# Minibinder variants against bacterial glucose-6-phosphate isomerase

Target, bacterial glucose-6-phosphate isomerase: MLGDALSKVSPAIRFLKEIKEVLVEKELSSPAELYYMYRDMHKIKDAERLAKHKLRYDVTVIRPGRLGNEFMKTAGHYHPGDFGELYEVLSGCAWCLLQRRNTGDERIIEDVILIKAKTGDKIVIPPRYGHILINIEKEHLVTSNWVSASFHSQYELYEKAQGAAYYIFEDSLGERFEANPYFKEVSRIRVALPAKEIKKFGLVSGAPMYSLLYKEAGKLDFLNNPLKYDYSDVFVFL

Starting minibinder: MSIKEILIELIKKLAKAFDSDPDELIKVFEKIKKKHSKSDLEKDRKIISAFVILIIGKQTGIDEKEVEEILKERFGL

The two are predicted to dock like this:
């Protein structure tokens, strides 16, 4: 085994039949495969360092195309507690639709943020936000993420709601947003870009983030201790 | 063209682009992907996996020759 060999070279596959609960069009028969998830992908020699810091690095490839009239999208999830996530766009352009539910009533969405990211950008998912990734282009979207190794994603609220706070359709004039009627109240969409630099987390657009594991692993502490940090500066609102 | 031949061609072209501008690596991937995208989902997955290995190998500082060996071993080449 080479000292620099990679741990995960085959993906888990997200099939159409697994995601239909969150689609507007329930009767789709194609495409059969939506996105590919290379979970816990790292250099073999980094396994102990990852375990020590309780971190996981994943790669996700999201196919282009449509799910009926919707753009290709992920199933959507929240994290337990206050755990966040950090994405990097490795290739293509990503739309990330974030939502935060009211603590007393999950059918009230008190904040919705649409993050528009391009290759090189970093998206910090703040505590208590659920999210979906959306591929609005005709090329494959490739992302990586840092996440705490201490939890599993929770899909139940997106499945119960049959989708995110908004559905995003392609129409002749571009994109059309429609509030999901499952929710009693949904706030308007705030549109933002990822901040180009977030020094406290060691993030600079265009700079690869895997190397943070070696040089500045403490900059990823927010993934395991999210309430210690402020997130007001991770996005630039338009 | 067999899947094995496609993967060998992919490995050669992407290895040649490995030290180039990241945009060139992406363009090479998209050309190969478009050429084979209508044929077979299994073939498509293998092309995508080879690209992921190359991108992540580059991002993590794995040397070009070792990335090529990872690809050959992974796909039985």
């Amino acid at each position: 085994m080479l000292g620099d060999a990679l741990s995960k070279v085959s993906p888990a596959i997200r099939f159409l039949k697994e995601i239909k609960e969150v689609l507007v069009e329930k009767e789709l028969s194609s495409p059969a495969e939506l996105y590919y998830m290379y979970r816990d992908m790292h250099k073999i020699k980094d396994a102990e360092r990852l375990a020590k810091h309780k971190l996981r690095y994943d790669v996700t490839v999201i196919r282009p195309g449509r799910l009926g009239n919707e753009f290709m999208k992920t199933a959507g999830h929240y994290h337990p507690g206050d755990f966040g996530e950090l994405y990097e766009v490795l290739s293509g352009c990503a739309w990330c639709l974030l939502q935060r539910r009211n603590t007393g009533d999950e059918r009230i969405i008190e904040d919705v943020i649409l993050i528009k990211a391009k290759t090189g950008d970093k998206i910090v998912i703040p505590p208590r936000y659920g999210h979906i990734l959306i591929n609005i282009e005709k090329e494959h979207l490739v992302t990586s993420n840092w996440v705490s190794a201490s939890f599993h994603s929770q899909y139940e609220l997106y499945e119960k709601a049959q989708g995110a706070a908004y559905y995003i359709f392609e129409d002749s004039l571009g994109e059309r947003f429609e509030a999901n009627p499952y929710f009693k109240e949904v706030s308007r969409i705030r549109v933002a870009l990822p901040a180009k630099e977030i020094k406290k987390f060691g993030l600079v657009s265009g700079a690869p983030m895997y190397s943070l594991l070696y040089k500045e692993a403490g900059k990823l502490d927010f993934l395991n201790n999210p309430l210690k940090y402020d997130y007001s500066d991770v996005f630039v609102f338009l | 063209m067999s899947i094995k031949e496609i993967l060998i061609e992919l490995i050669k072209k992407l290895a040649k682009a490995f030290d180039s501008d990241p945009d060139e690596l992406i363009k090479v991937f998209e050309k190969i992907k478009k050429k084979h995208s209508k044929s077979d989902l299994e073939k498509d997955r293998k092309i995508i996996s080879a690209f992921v290995i190359l991108i992540i190998g580059k991002q993590t500082g794995i040397d070009e020759k070792e990335v090529e060996e990872i690809l050959k071993e992974r796909f039985g080449l």

All structures and effects on binding described here were computed, not measured.

## 1. p.Val52Trp

The prediction for p.Val52Trp was strongly unfavorable to binding. Val52, in binder helix 3, had nestled against target Tyr38, Met41 and Val59. With tryptophan, the binder could not be placed reliably, suggesting that the indole was too large for this hydrophobic site.

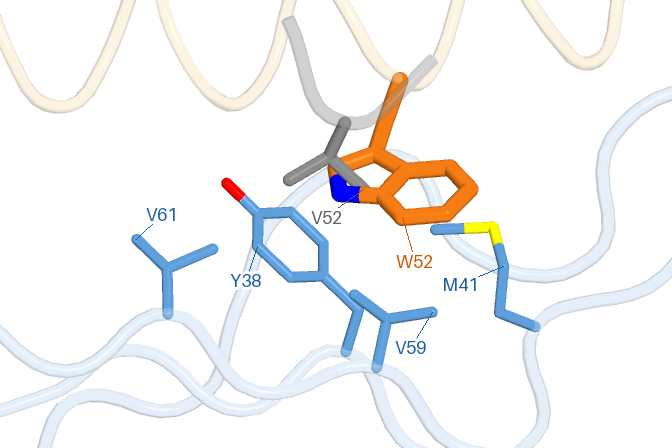
The p.Val52Trp edit beside target Tyr38, Met41, Val59 and Val61, with the old side chain gray, the new one orange and target residues blue. In every panel, a dashed line is a polar contact in that particular model; the text follows the consensus of the predictions, so the two can differ.

## 2. p.Arg74Ser

With p.Arg74Ser, the binder's predicted hold was neither tighter nor looser, and the incumbent stayed. This helix 4 position lost its hydrogen bond to the backbone of target Val9 but still touched that residue. The bond appeared dispensable, although salt bridges also shifted elsewhere.

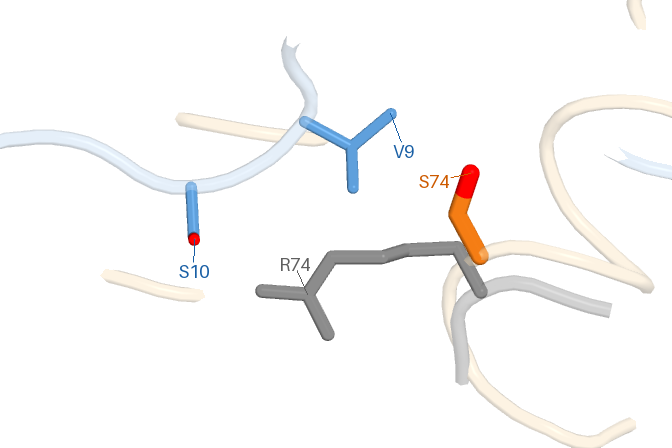
The p.Arg74Ser edit near target Val9 and Ser10.

## 3. p.Thr60Asp

Applied to the incumbent, p.Thr60Asp strongly disfavored predicted binding. Thr60, in binder helix 3, had touched target Lys43 and Tyr210 and formed a backbone hydrogen bond with Lys43. The variant had no dependable pose, perhaps because shielding a carboxylate from water was costly even beside a lysine.

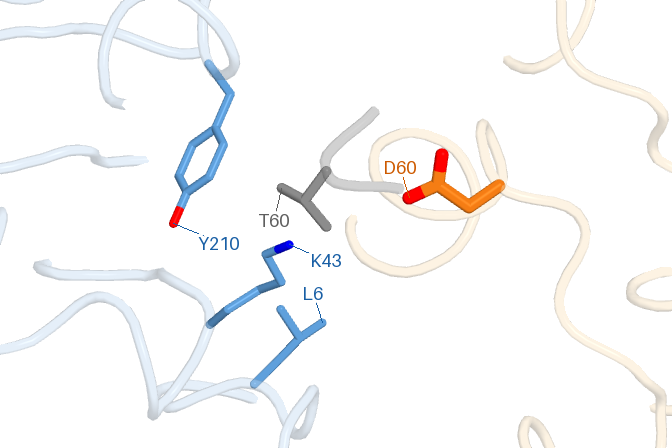
The p.Thr60Asp variant laid onto the earlier pose, with target Leu6, Lys43 and Tyr210.

## 4. p.Ile26Gln

The p.Ile26Gln variant was predicted to bind far more strongly and became the incumbent. In binder helix 2, isoleucine had merely rested against target Ser91. Glutamine hydrogen-bonded to Ser91 and the His140 backbone and touched Glu139. An amide, able to both donate and accept hydrogen bonds, probably suited this polar patch better.

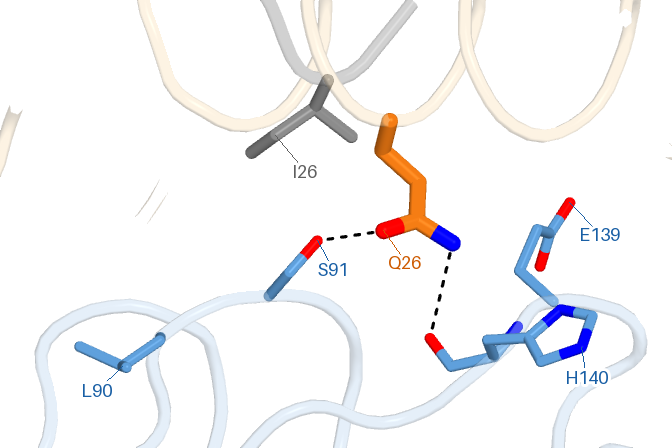
The p.Ile26Gln edit among target Leu90, Ser91, Glu139 and His140.

## 5. p.Phe29Leu

After p.Phe29Leu, the modelled interface was plausibly less stable, and the edit was dropped. Phe29, in binder helix 2, had lain against target His140, whereas leucine made no lasting contact. Binder Glu30 also lost its contacts with target Glu139 and His140, so the aromatic ring may have steadied this whole patch.

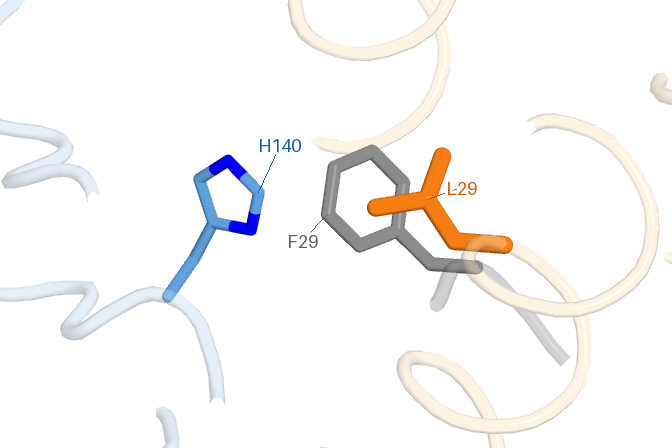
The p.Phe29Leu edit beside target His140.

## 6. p.Asp44Met + p.Ile48Phe

Together, p.Asp44Met + p.Ile48Phe hurt predicted binding severely. In binder helix 3, Asp44 had formed a salt bridge with target Arg63, and Ile48 had packed against target Tyr36 and Val61. No trustworthy complex emerged. The lost charge, crowding by the new ring, or both could have been responsible.

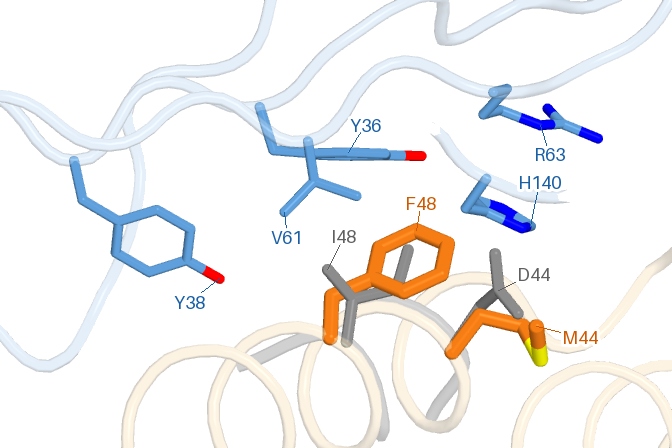
The p.Asp44Met + p.Ile48Phe edits with target Tyr36, Tyr38, Val61, Arg63 and His140.

## 7. p.Arg45Gln + p.Ile53Asp

For p.Arg45Gln + p.Ile53Asp, both in helix 3, the computed call was strongly unfavorable. Binder residue 45 still touched target Ile13, but its salt bridge to target Glu33 became a hydrogen bond. Ile53 had only grazed target Leu6, and aspartate grazed Leu6 and Met41. Either the lost ion pair or a new charge beside hydrophobic residues could have explained the drop.

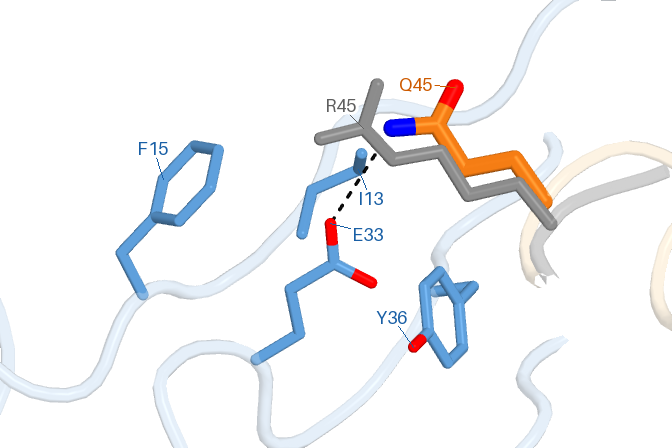
The p.Arg45Gln edit near target Ile13, Phe15, Glu33 and Tyr36.

## 8. p.Gln26Glu + p.Phe51Ser

With p.Gln26Glu + p.Phe51Ser, the predicted hold was much looser. Binder Gln26 had hydrogen-bonded to target Ser91 and His140, and Phe51 in helix 3 had covered target Val142. Neither replacement kept a steady contact. Glutamate lacks the amide donor and may have been repelled by target Glu139, while serine offers little hydrophobic surface. Their effects could not be separated.

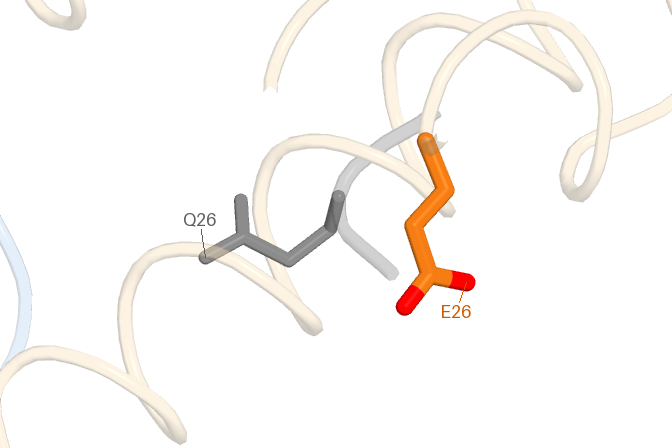
The p.Gln26Glu edit, with the old binder laid onto the new pose and no target residue close enough to draw.

## 9. p.Ser49Gln

Applied to the incumbent, p.Ser49Gln was predicted to be roughly binding-neutral and was not kept. Ser49, in binder helix 3, had packed against and hydrogen-bonded to target Tyr38, while glutamine only brushed Tyr38 and Val9. The contacts did not explain why this cost so little.

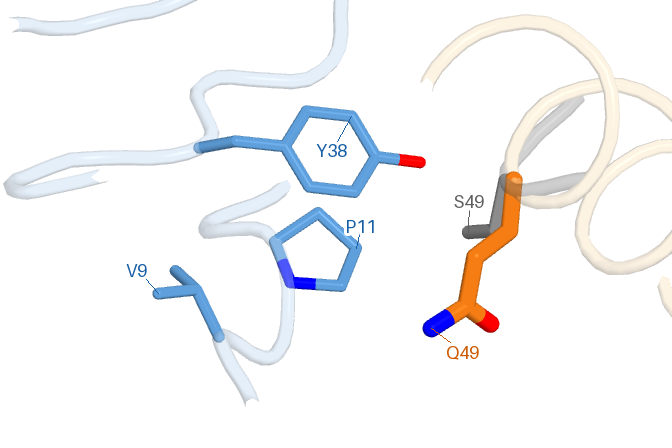
The p.Ser49Gln edit near target Val9, Pro11 and Tyr38.

## 10. p.Arg45Tyr + p.Arg74Lys

The p.Arg45Tyr + p.Arg74Lys variant was expected to bind far less strongly than the incumbent. Binder residue 45 exchanged its contact with target Ile13 and salt bridge to Glu33 for packing on Pro11. Lys74 leaned on target Val9, which arginine had only skimmed in the incumbent. Since position 74 had tolerated serine, the lost salt bridge was the likelier cause, though it was not isolated.

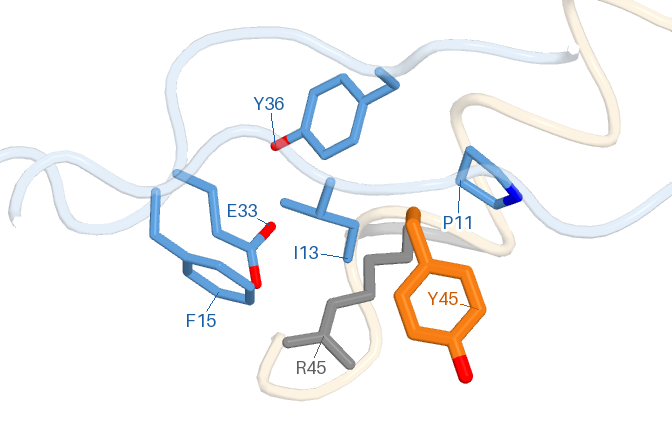
The p.Arg45Tyr edit with target Pro11, Ile13, Phe15, Glu33 and Tyr36.

## 11. p.Ile56Asn + p.Glu73Ile

After p.Ile56Asn + p.Glu73Ile, the modelled interface was plausibly less stable, so neither edit was kept. In binder helix 3, residue 56 still met target Met41 and Val59 but lost Leu6. In helix 4, Ile73 reached target Leu2 and Gly3, where glutamate had made no steady contact. Placing an amide in a hydrophobic patch may have outweighed that gain.

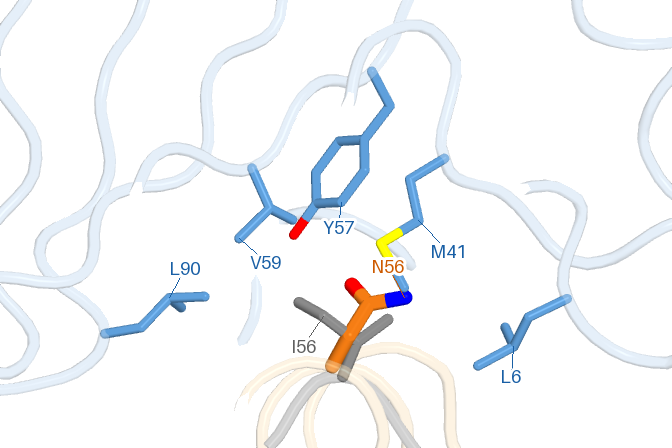
The p.Ile56Asn edit among target Leu6, Met41, Tyr57, Val59 and Leu90.

## 12. p.Ser49Thr + p.Thr60Met

Together, p.Ser49Thr + p.Thr60Met helped predicted binding, and this variant became the incumbent. Binder Thr49 preserved serine's hydrogen bonds and packing with target Tyr38. Binder Met60 kept threonine's contacts with target Lys43 and Tyr210 and added Leu6, His42 and Tyr57. The long, flexible side chain may have filled spare room, but neither edit was tested alone.

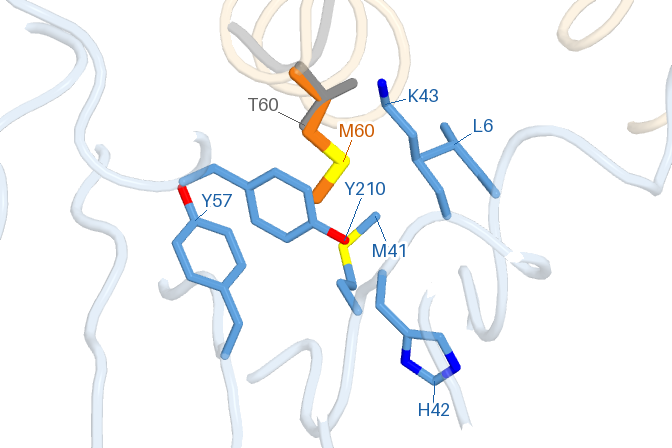
The p.Thr60Met edit among target Leu6, Met41, His42, Lys43, Tyr57 and Tyr210.

## 13. p.Ile55Gln + p.Gln59Lys

For p.Ile55Gln + p.Gln59Lys, both in helix 3, the computed call was unfavorable. Binder Ile55 had packed against target Leu90, whereas glutamine barely reached Leu90 and Ser91. Lys59 retained contact with target Leu90 and Pro208 and added a salt bridge to Glu88. That ion pair may not have repaid the lost hydrophobic packing.

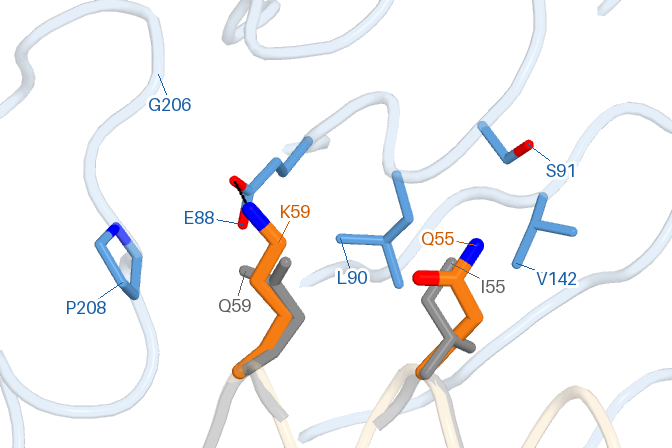
The p.Ile55Gln + p.Gln59Lys edits near target Glu88, Leu90, Ser91, Val142 and Pro208.

## 14. p.Phe29His + p.Arg74Gln

With p.Phe29His + p.Arg74Gln, the predicted hold was much looser. Binder His29 still touched target His140, but neighboring Glu30 lost its packing and backbone hydrogen bond there. Binder Gln74 packed against target Val9 and hydrogen-bonded to its backbone, improving on arginine's glancing contact. The disturbance around His140 seemed the likelier cause.

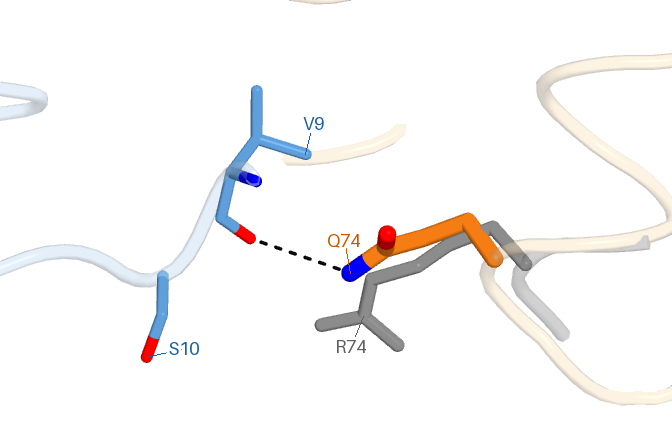
The p.Arg74Gln edit near target Val9 and Ser10.

## 15. p.Phe29His

Applied alone to the incumbent, p.Phe29His strongly disfavored predicted binding, enough to account for the previous result. Histidine barely met target His140, and binder Glu30 lost its contacts with target Glu139 and His140. As with leucine, the loss suggested that this site needed phenylalanine's broad, nonpolar ring.

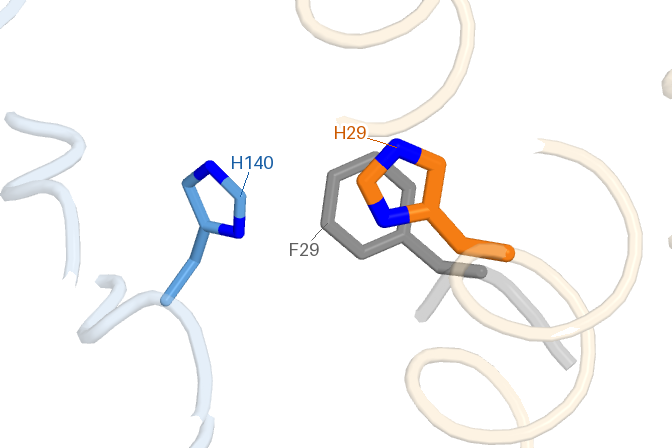
The p.Phe29His edit beside target His140.

## 16. p.Phe51Leu

The p.Phe51Leu variant was predicted to bind far less strongly than the incumbent. Binder Phe51 had packed against target Val142, which leucine only grazed. Hydrophobicity alone seemed insufficient without the ring's reach, consistent with the earlier loss of contact with serine.

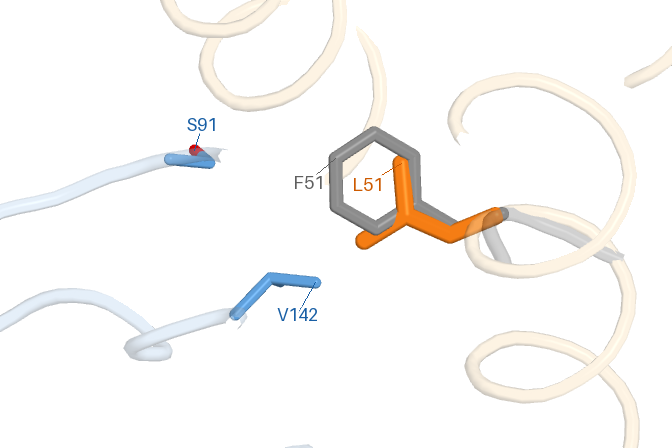
The p.Phe51Leu edit near target Ser91 and Val142.

## 17. p.Gln59Ile

After p.Gln59Ile, the modelled interface was plausibly less stable, and the incumbent stayed. Both side chains touched target Leu90 and Pro208, so the local contacts did not explain the decline. Nearby, binder loop residue Ile62 lost contact with target Leu6.

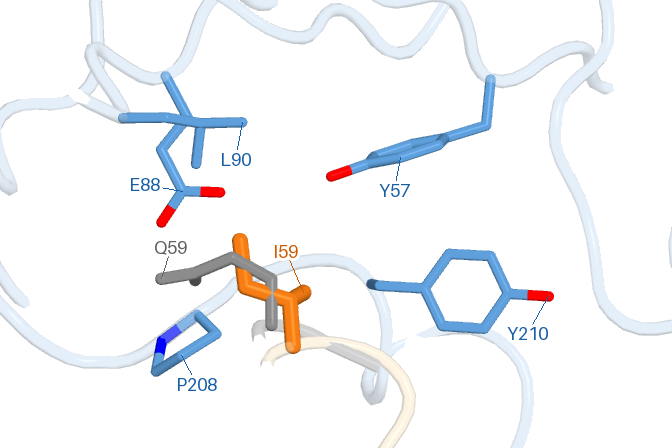
The p.Gln59Ile edit among target Tyr57, Glu88, Leu90, Pro208 and Tyr210.

## Best design

The best design was variant 12, carrying p.Ile26Gln + p.Ser49Thr + p.Thr60Met. Its interface was modelled with confidence, and its predicted binding far exceeded that of the starting design.

Final sequence: MSIKEILIELIKKLAKAFDSDPDELQKVFEKIKKKHSKSDLEKDRKIITAFVILIIGKQMGIDEKEVEEILKERFGL

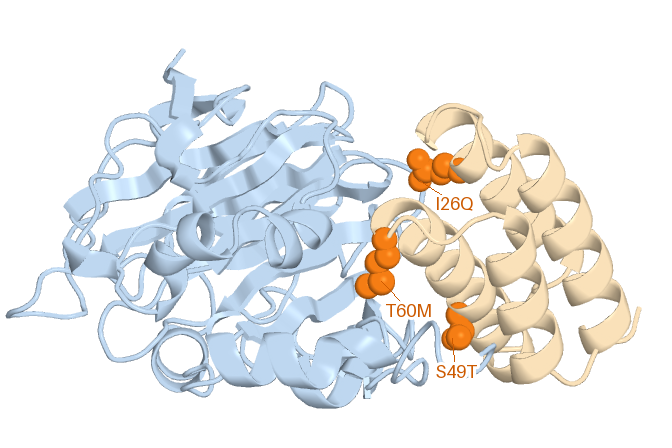
The final complex, with the target pale blue, the binder pale orange and the changed side chains as orange spheres.

## What the target wanted from a binder

The predictions favored a closely fitted hydrophobic face on binder helix 3. Val52 and Ile56 covered target Met41 and Val59, Phe51 reached Val142, and Ile55 met Leu90. Ile48 against target Tyr36 and Val61 completed that face. Methionine at binder position 60, beside target Tyr57 and Tyr210, was favored together with threonine at 49, beside target Tyr38.

On binder helix 2, the predictions favored glutamine at 26 for hydrogen bonds to target Ser91 and His140, and phenylalanine at 29 against His140. They also supported keeping the salt bridges from binder Arg45 to target Glu33 and, less surely, from binder Asp44 to target Arg63, though both residues were edited only in pairs. Binder position 74 appeared tolerant.

The predictions argued against tryptophan at binder position 52, aspartate at 60, isoleucine at 59, and smaller or more polar replacements for Phe29 and Phe51. Polar residues at 53, 55 and 56 also looked unfavorable, on the weaker evidence of paired edits.